How can a small protein hold on to a surface that is greasy in the middle and polar around the edge? Nonpolar side chains need close-fitting partners, while charges and hydrogen-bonding groups need compensation for any water they lose. That was the problem posed by a largely helical site on a protein kinase domain-containing protein from Euteleosteomorpha.

The target sequence was: MEKYEKIKVVGRGAFGIVHLCRRRSDGAFVILKEIPVEQMSRDERLAAQNECQVLKLLNHPNIIEYYENFLEDKALMIAMEYAPGELTKRCNSLLDEDTILHFFVQILLALYHVHNKLILHRDLKTQNILLDKHQMIVKIGDFGISKILVSKSKAYTVR

The starting design, a three-helix minibinder of 64 residues, was: DDEFDFDREDLEVVFEIFSSFFSRNKSGSSSLRGLLATFLDHIRNGESFDDFYRYLSRFLRRRR

Co-folded model of the target and the binder:
């Protein structure tokens, strides 16, 4: 907590509180997810651990960057990149074709990276596709229920 | 049964997102509509993401 100055609550997830923070070392905005350990079911705990593990494997400009996690009094804290824009809100206005194509390419490049790491997102939807502060750069996140595969051949047995 | 299917769910979501963009805008060019149609065909035929990515790369070079 000495690394981060809380600014405001920006959301409440299924299992925690999402804080907007300022990182004291460089002044950058950071998301800090606060997940109370005592109220956690086993499934919620596994999902939080899975999100951290998956995000550490992914290093891509169109994927939310993971910074660290730590315990703070009875809560798991996860620090990650802040992406204030939302694709759903951007799609409420008319977009020119180059902007549409730009978003399309970015989402596909991110998914290409994820699938090359043998990861299935399993919760991809418009809500977890975010945008940077300029509403130009796609940021994919919300990997809580994602799955790390042993090999590509095992994906065919899911059906 | 040798079909690569691990990408299908994610690609179907991407198709639906961009189909909704084109539906809202009405102004999509025939080339972008063709790109989306080609994307849908890749999904339906169970073709790999790598194959579509190579197509997309060629599409982007010709567009510029």
């Amino acid at each position: 907590m000495e690394k981060y100055e809380k600014i405001k609550v920006v959301g409440r997830g299924a299992f925690g509180i999402v804080h907007l923070c300022r990182r004291r070392s460089d002044g950058a905005f950071v998301i800090l997810k606060e997940i109370p350990v005592e109220q956690m079911s086993r499934d919620e705990r596994l999902a939080a651990q899975n999100e951290c593990q998956v995000l550490k494997l992914l290093n891509h400009p169109n994927i939310i960057e993971y910074y660290e996690n730590f315990l703070e009094d009875k809560a798991l804290m996860i620090a990650m990149e802040y992406a204030p824009g939302e694709l759903t809100k951007r799609c409420n206005s008319l977009l020119d074709e180059d902007t549409i194509l730009h978003f399309f390419v970015q989402i596909l490049l991110a998914l290409y990276h994820v699938h090359n790491k043998l990861i299935l997102h399993r919760d991809l939807k418009t809500q977890n596709i975010l945008l940077d502060k300029h509403q130009m750069i796609v940021k994919i996140g919300d990997f809580g229920i994602s799955k790390i595969l042993v090999s590509k051949s095992k994906a065919y047995t899911v059906r | 049964d040798d079909e690569f299917d691990f990408d299908r769910e994610d690609l179907e979501v991407v198709f639906e997102i961009f189909s909704s963009f084109f539906s809202r805008n009405k102004s999509g060019s025939s080339s972008l509509r063709g790109l989306l149609a080609t994307f849908l065909d890749h999904i339906r035929n169970g073709e790999s993401f790598d194959d579509f990515y190579r197509y997309l790369s060629r599409f982007l070079r010709r567009r510029r």

The structures and outcomes described here all came from computation, and no affinity was measured. Each mutant was built on, and compared with, the best design up to that point, which we will call the template.

Binder helix 1 ran from target H115 and L120 past F104 toward C91, a loop passed target L95 and E97, and helices 2 and 3 covered the stretch from target E97 to Y112. Throughout, residues numbered up to 64 belong to the binder, and higher numbers to the target.

## Mutant 1: G28V

The substitution G28V was computed to be favorable. Glycine, in the loop after helix 1, had only grazed target E97. Valine brushed both E97 and I100, and binder R63 added packing against E97. The new contacts were light, so valine may also have helped by restricting a flexible loop. This mutant became the template.

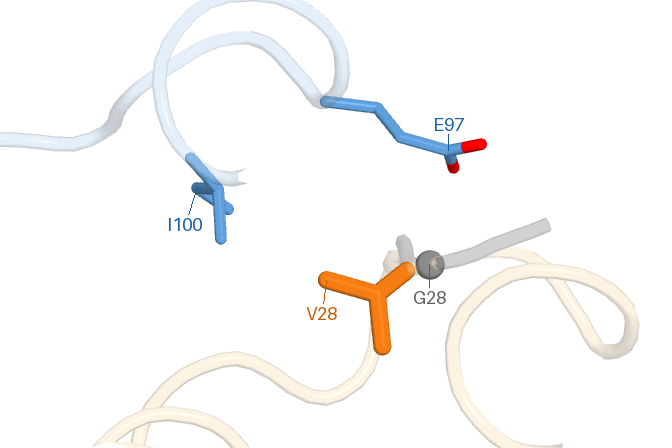
G28V near target E97 and I100, with the old side chain in gray, the new one in orange and target residues in blue. Throughout, dashed lines are the polar contacts of just the one model drawn; a bond that most other predictions lack is treated as absent in the text.

## Mutant 2: L11I

L11I, in helix 1, was computed to be unfavorable, and we kept the template. Leucine had lightly touched target L108 and L111, whereas isoleucine made no consistent contact, and neighboring D10 lost its packing against L111. Branching closer to the backbone probably suited this space less well, even with the same atoms.

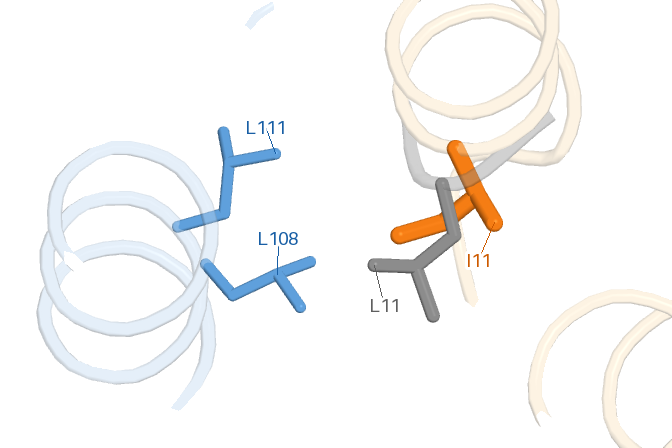
L11I with target L108 and L111.

## Mutant 3: F6E

For F6E, the computed outcome was neutral, so the template stayed. The phenylalanine, early in helix 1, had rested against target H115, L120, L149 and K152. Glutamate kept L120 and reached A155. Small gains elsewhere may have offset the lost ring, or this edge of the site may simply have been forgiving.

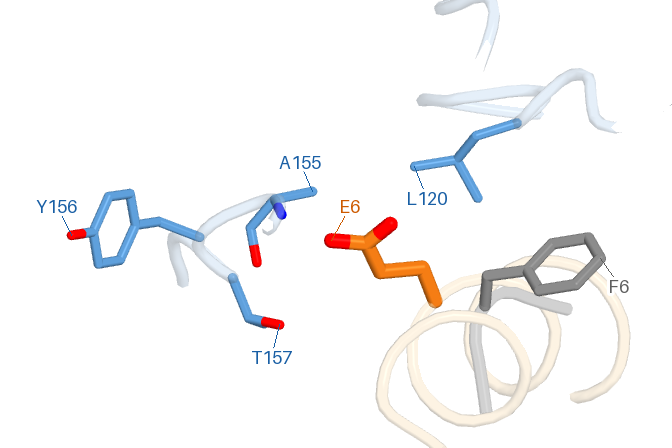
F6E with target L120, A155, Y156 and T157, the old binder overlaid on the new pose.

## Mutant 4: V28H

Back in the loop, V28H was computed to be unfavorable. Histidine gave up valine's light contacts for a backbone hydrogen bond to target E97, but binder R63 lost both its packing and its salt bridge with that glutamate. The new bond apparently did not repay that disturbance, and valine was retained.

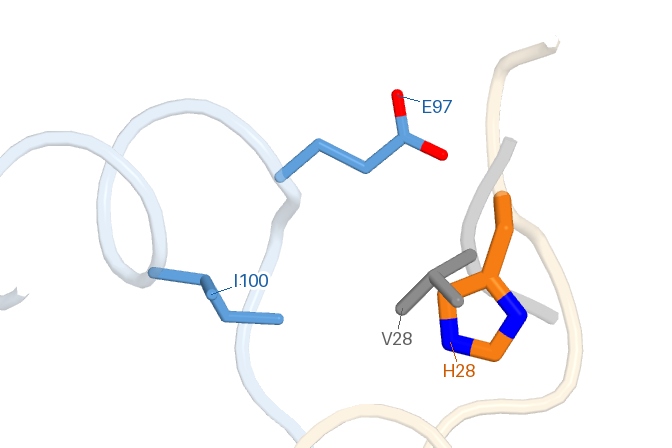
V28H beside target E97 and I100.

## Mutant 5: L60Y and R63M

Together, L60Y and R63M in helix 3 were computed to be unfavorable, and neither was kept. Tyrosine met target L101 and V105, just as leucine had. Methionine preserved arginine's contact with L101 but could not form its salt bridges to target E97 and D98. The missing charge was a plausible cause, although the pair could not separate it from the tyrosine's bulk.

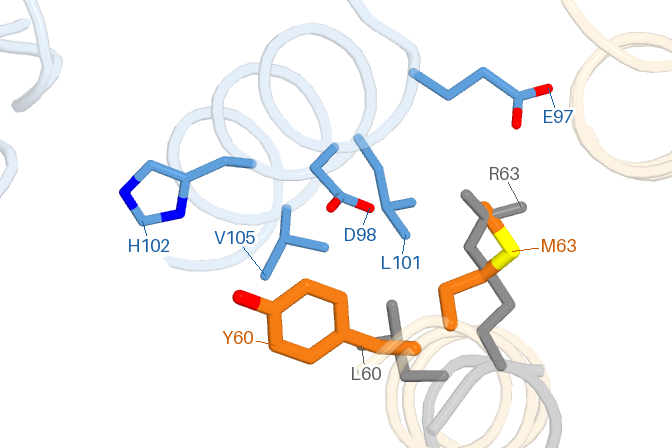
L60Y and R63M with target E97, D98, L101, H102 and V105.

## Mutant 6: F39K

F39K was computed to be strongly unfavorable and was discarded. From helix 2, phenylalanine had lain against target F104 and L108, in the nonpolar middle of the site. Lysine found no lasting partner, and the binder shifted, losing the hydrogen bonds from S29 to target E97 and the contact of L35 with F104. A charged amine was presumably too costly to bury there.

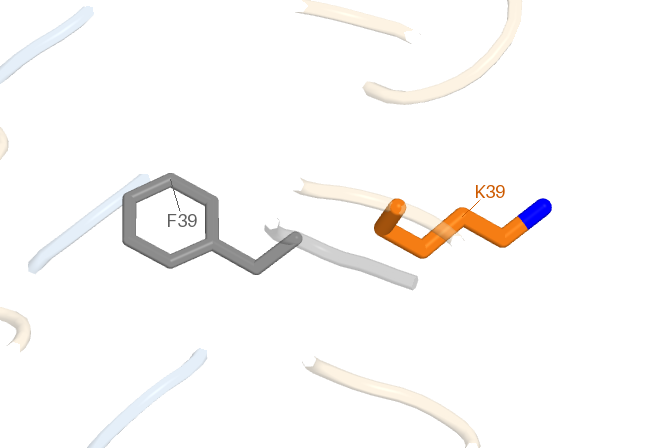
F39K, with the old binder overlaid on the new pose and no target residue near enough to be drawn.

## Mutant 7: F4W

The computed effect of F4W was neutral. Near the start of helix 1, phenylalanine had only skimmed target L120, and tryptophan had no persistent contact at all. A larger ring seemed to offer little where there was nothing to fit against, so the template stood.

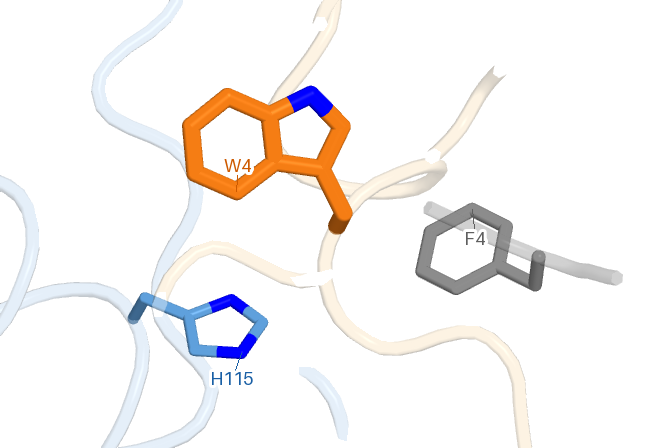
F4W near target H115.

## Mutant 8: E9R and D10N

The helix 1 pair E9R and D10N was computed to be favorable, and both were carried forward. E9 had grazed target R122, while arginine made no regular contact in this model. D10 had hydrogen-bonded to target H115 and the backbone of H121 and R122. Asparagine bonded instead to the backbone of L124, still resting against L111 and L124.

Why might that help? An amide can donate hydrogen bonds and is cheaper to bury than a carboxylate, and the pair also removed negative charge near target D123. Neither substitution was tested alone, so we cannot divide the credit.

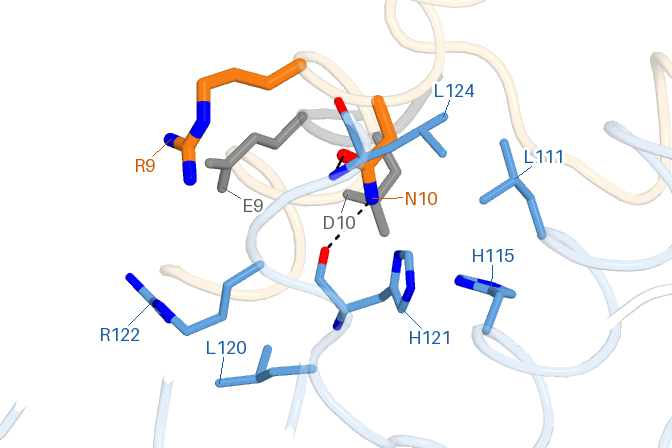
E9R and D10N with target L111, H115, L120, H121, R122 and L124.

## Mutant 9: L35G

L35G, in helix 2, was computed to be strongly unfavorable and was dropped. Leucine had pressed against target F104, and glycine had no side chain to take its place. Binder L36 picked up contact with F104, but N10 lost its hold on target L111 and L124. Glycine probably both left a gap and loosened the helix.

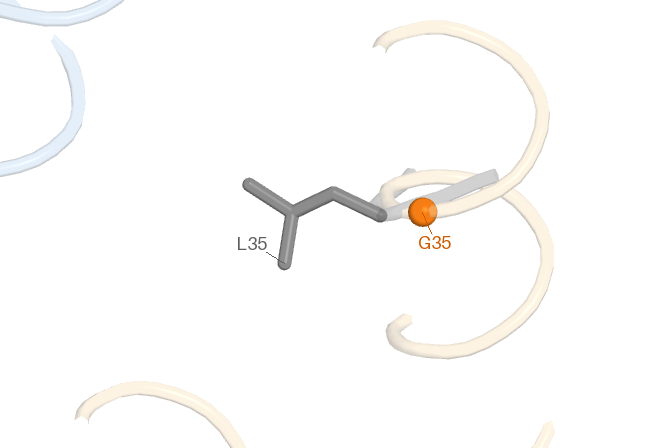
L35G, with the old binder overlaid on the new pose and no target residue within drawing range.

## Mutant 10: L32P

With L32P, the computed result was strongly unfavorable, and the template remained. Leucine in helix 2 had sat against target E97 and L101. The mutant could not be placed reliably, so we had no new contacts to read. Proline lacks a backbone amide hydrogen and may have distorted the helix while removing leucine's packing.

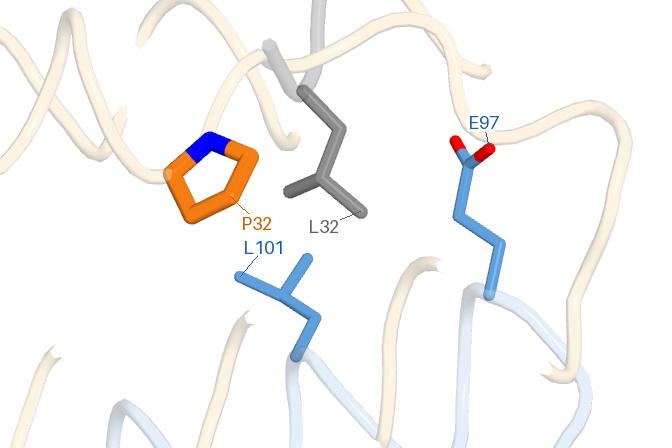
L32P with target E97 and L101, the mutant overlaid on the template's pose.

## Mutant 11: F18Y and R24L

Combining F18Y and R24L in helix 1 was computed to be strongly unfavorable. F18 had nestled among target I100, F103, F104 and I107, and R24 had hydrogen-bonded to the backbone of target C91. No trustworthy arrangement emerged for the mutant. A hydroxyl in nonpolar surroundings, the loss of arginine's hydrogen bond, or both could have been responsible. Neither substitution was kept.

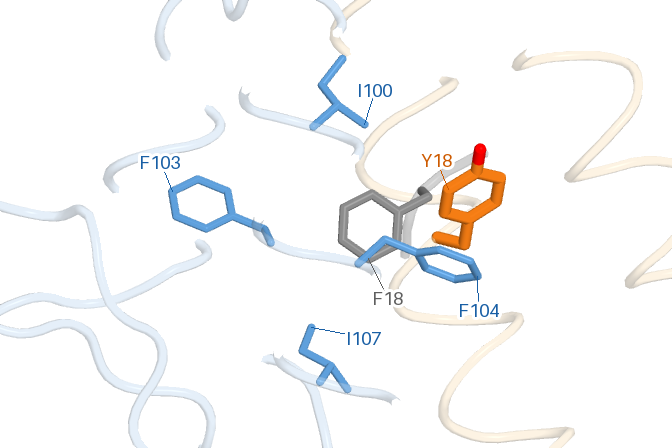
F18Y among target I100, F103, F104 and I107.

## Mutant 12: R63Q

R63Q on its own was computed to be unfavorable. Arginine had lain along target E97 and L101 while forming salt bridges with E97 and D98. Glutamine, shorter and uncharged, only just reached E97. Polarity alone did not seem enough for this acidic patch, and arginine stayed.

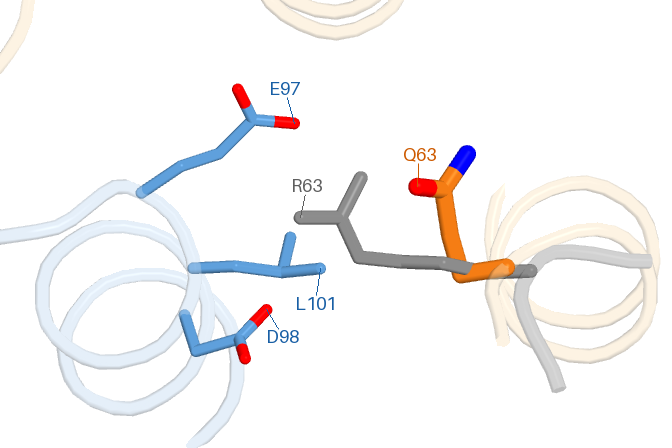
R63Q facing target E97, D98 and L101.

## Mutant 13: R63L

At the same position, R63L was computed to be strongly unfavorable and was also set aside. Leucine kept the contact with target L101 but lost the salt bridges, and farther away binder F21, F22 and N25 all lost interactions. Methionine, glutamine and leucine had in common the lack of a positive charge, which suggested that arginine's pairing with the acids helped seat this end of the binder.

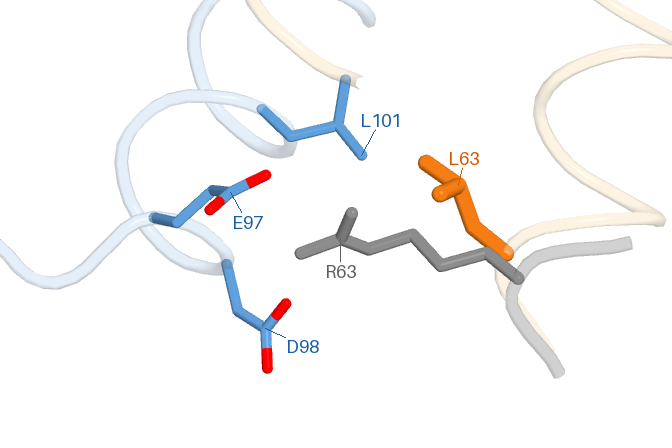
R63L with target E97, D98 and L101.

## Mutant 14: N25R and L60M

N25R in the loop and L60M in helix 3 were jointly computed to be unfavorable, leaving the template in place. Arginine kept asparagine's hydrogen bond to the backbone of target L95, and methionine kept leucine's contacts with L101 and V105. The local contacts therefore did not explain the result. Binder N10 did lose interactions with target L111 and L124, but we could not trace that to either substitution.

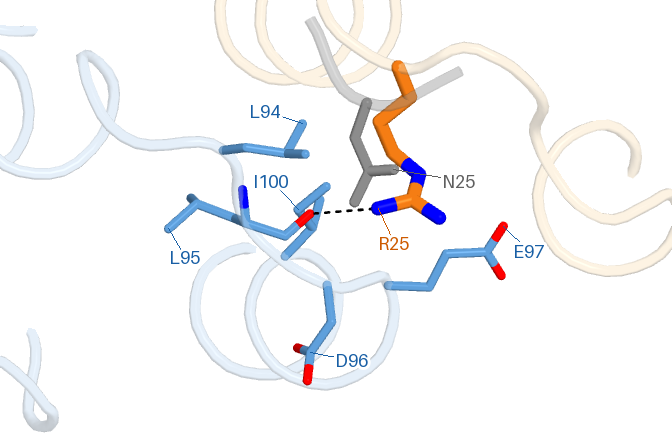
N25R with target L94, L95, D96, E97 and I100.

## Mutant 15: E3L

E3L was computed to be neutral and was not adopted. At the tip of helix 1, glutamate had leaned on target L120, while leucine made glancing contact with H115 and L118. Trading a charge for a nonpolar group probably mattered little with so little of it buried.

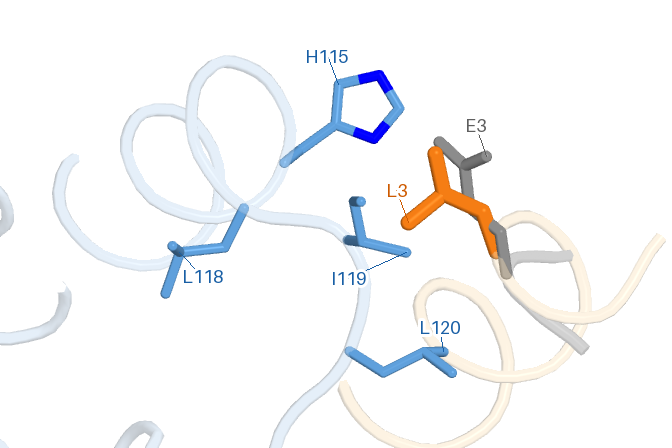
E3L near target H115, L118, I119 and L120.

## Mutant 16: D7V

One turn along the helix, D7V had a neutral computed outcome. Aspartate's hydrogen bond to target H115 gave way to valine resting against Y156. N10 again lost contacts, while binder E3 gained a salt bridge to target K147 and V14 regained I107. These exchanges may have balanced, and the template was unchanged.

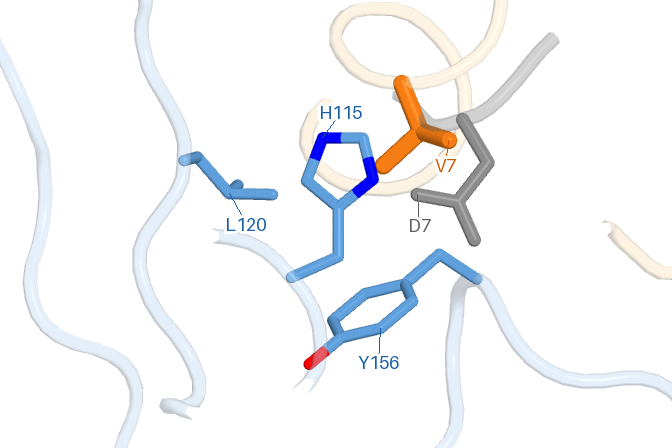
D7V with target H115, L120 and Y156.

## Mutant 17: F21E

F21E, late in helix 1, was computed to be neutral. Phenylalanine had fitted against target L87, C91, L95 and I100, and glutamate merely brushed C91, L95 and I100. The contacts did not readily explain why such a loss was tolerated. They were a reminder that a well-surrounded residue need not be essential. We kept the template.

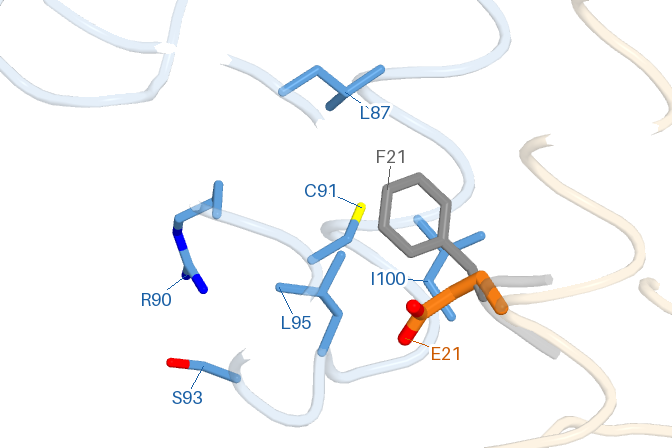
F21E with target L87, R90, C91, S93, L95 and I100.

## Mutant 18: Y53M

In helix 3, Y53M was computed to be favorable. Tyrosine had contacted target L109 and Y112. Methionine kept Y112 and exchanged L109 for L108, while binder D50 added packing against Y112. A flexible nonpolar chain may have followed this surface better than a rigid ring. This mutant became the template.

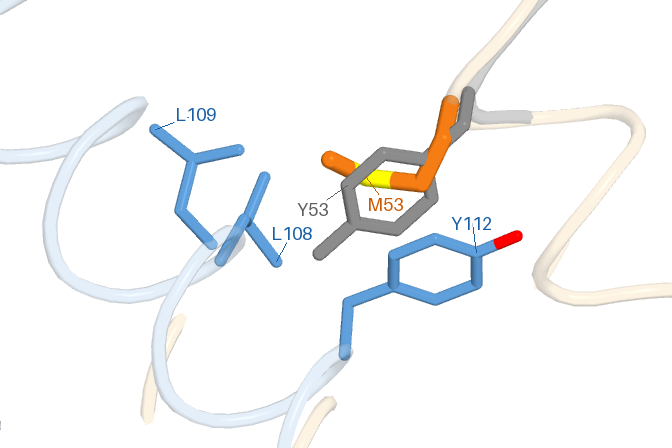
Y53M against target L108, L109 and Y112.

## Mutant 19: F4E and D7L

The computed effect of F4E with D7L was neutral, and the template stood. Neither phenylalanine nor glutamate at position 4 held a contact with the target. Leucine at position 7 lost aspartate's hydrogen bond to target H115 and only skimmed H115 and L120. Although nearby contacts rearranged, the start of helix 1 again appeared tolerant.

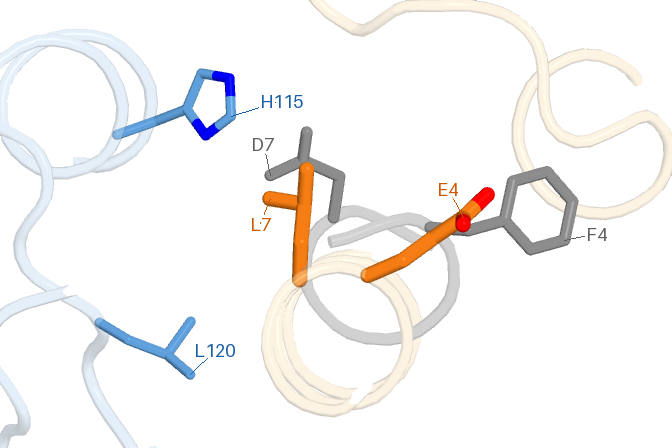
F4E and D7L near target H115 and L120.

## What the target asked for

The best design carried E9R, D10N, G28V and Y53M. Relative to the start it was computed to be strongly favorable, with a confidently modelled interface.

Its sequence was: DDEFDFDRRNLEVVFEIFSSFFSRNKSVSSSLRGLLATFLDHIRNGESFDDFMRYLSRFLRRRR

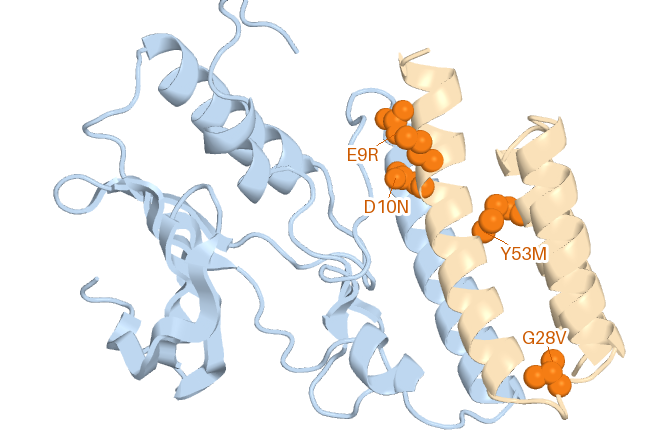
The final complex, with the target in pale blue, the binder in pale orange and side chains that differ from the start as orange spheres.

The predictions favored a nonpolar center over target I100, L101, F104 and L108, covered by leucines at binder positions 32 and 35 and phenylalanine at 39. F18 belonged to this cluster too, although it was only changed in a pair. Leucine was preferred to isoleucine at 11, and methionine to tyrosine at 53.

Around that center, they favored specific partners: arginine at 63 for target E97 and D98, and a compact valine at 28 in the nearby loop. At the other end they favored R9 and N10 together, which in the final model formed a salt bridge with target D123 and hydrogen bonds to the backbone of R122 and L124, respectively. Positions 3, 4, 6, 7 and 21 tolerated the substitutions tried.

What the predictions disfavored was a charge at 39, proline or glycine in place of the contacting leucines of helix 2, histidine in place of V28, and an uncharged side chain at 63, facing the target's acidic patch.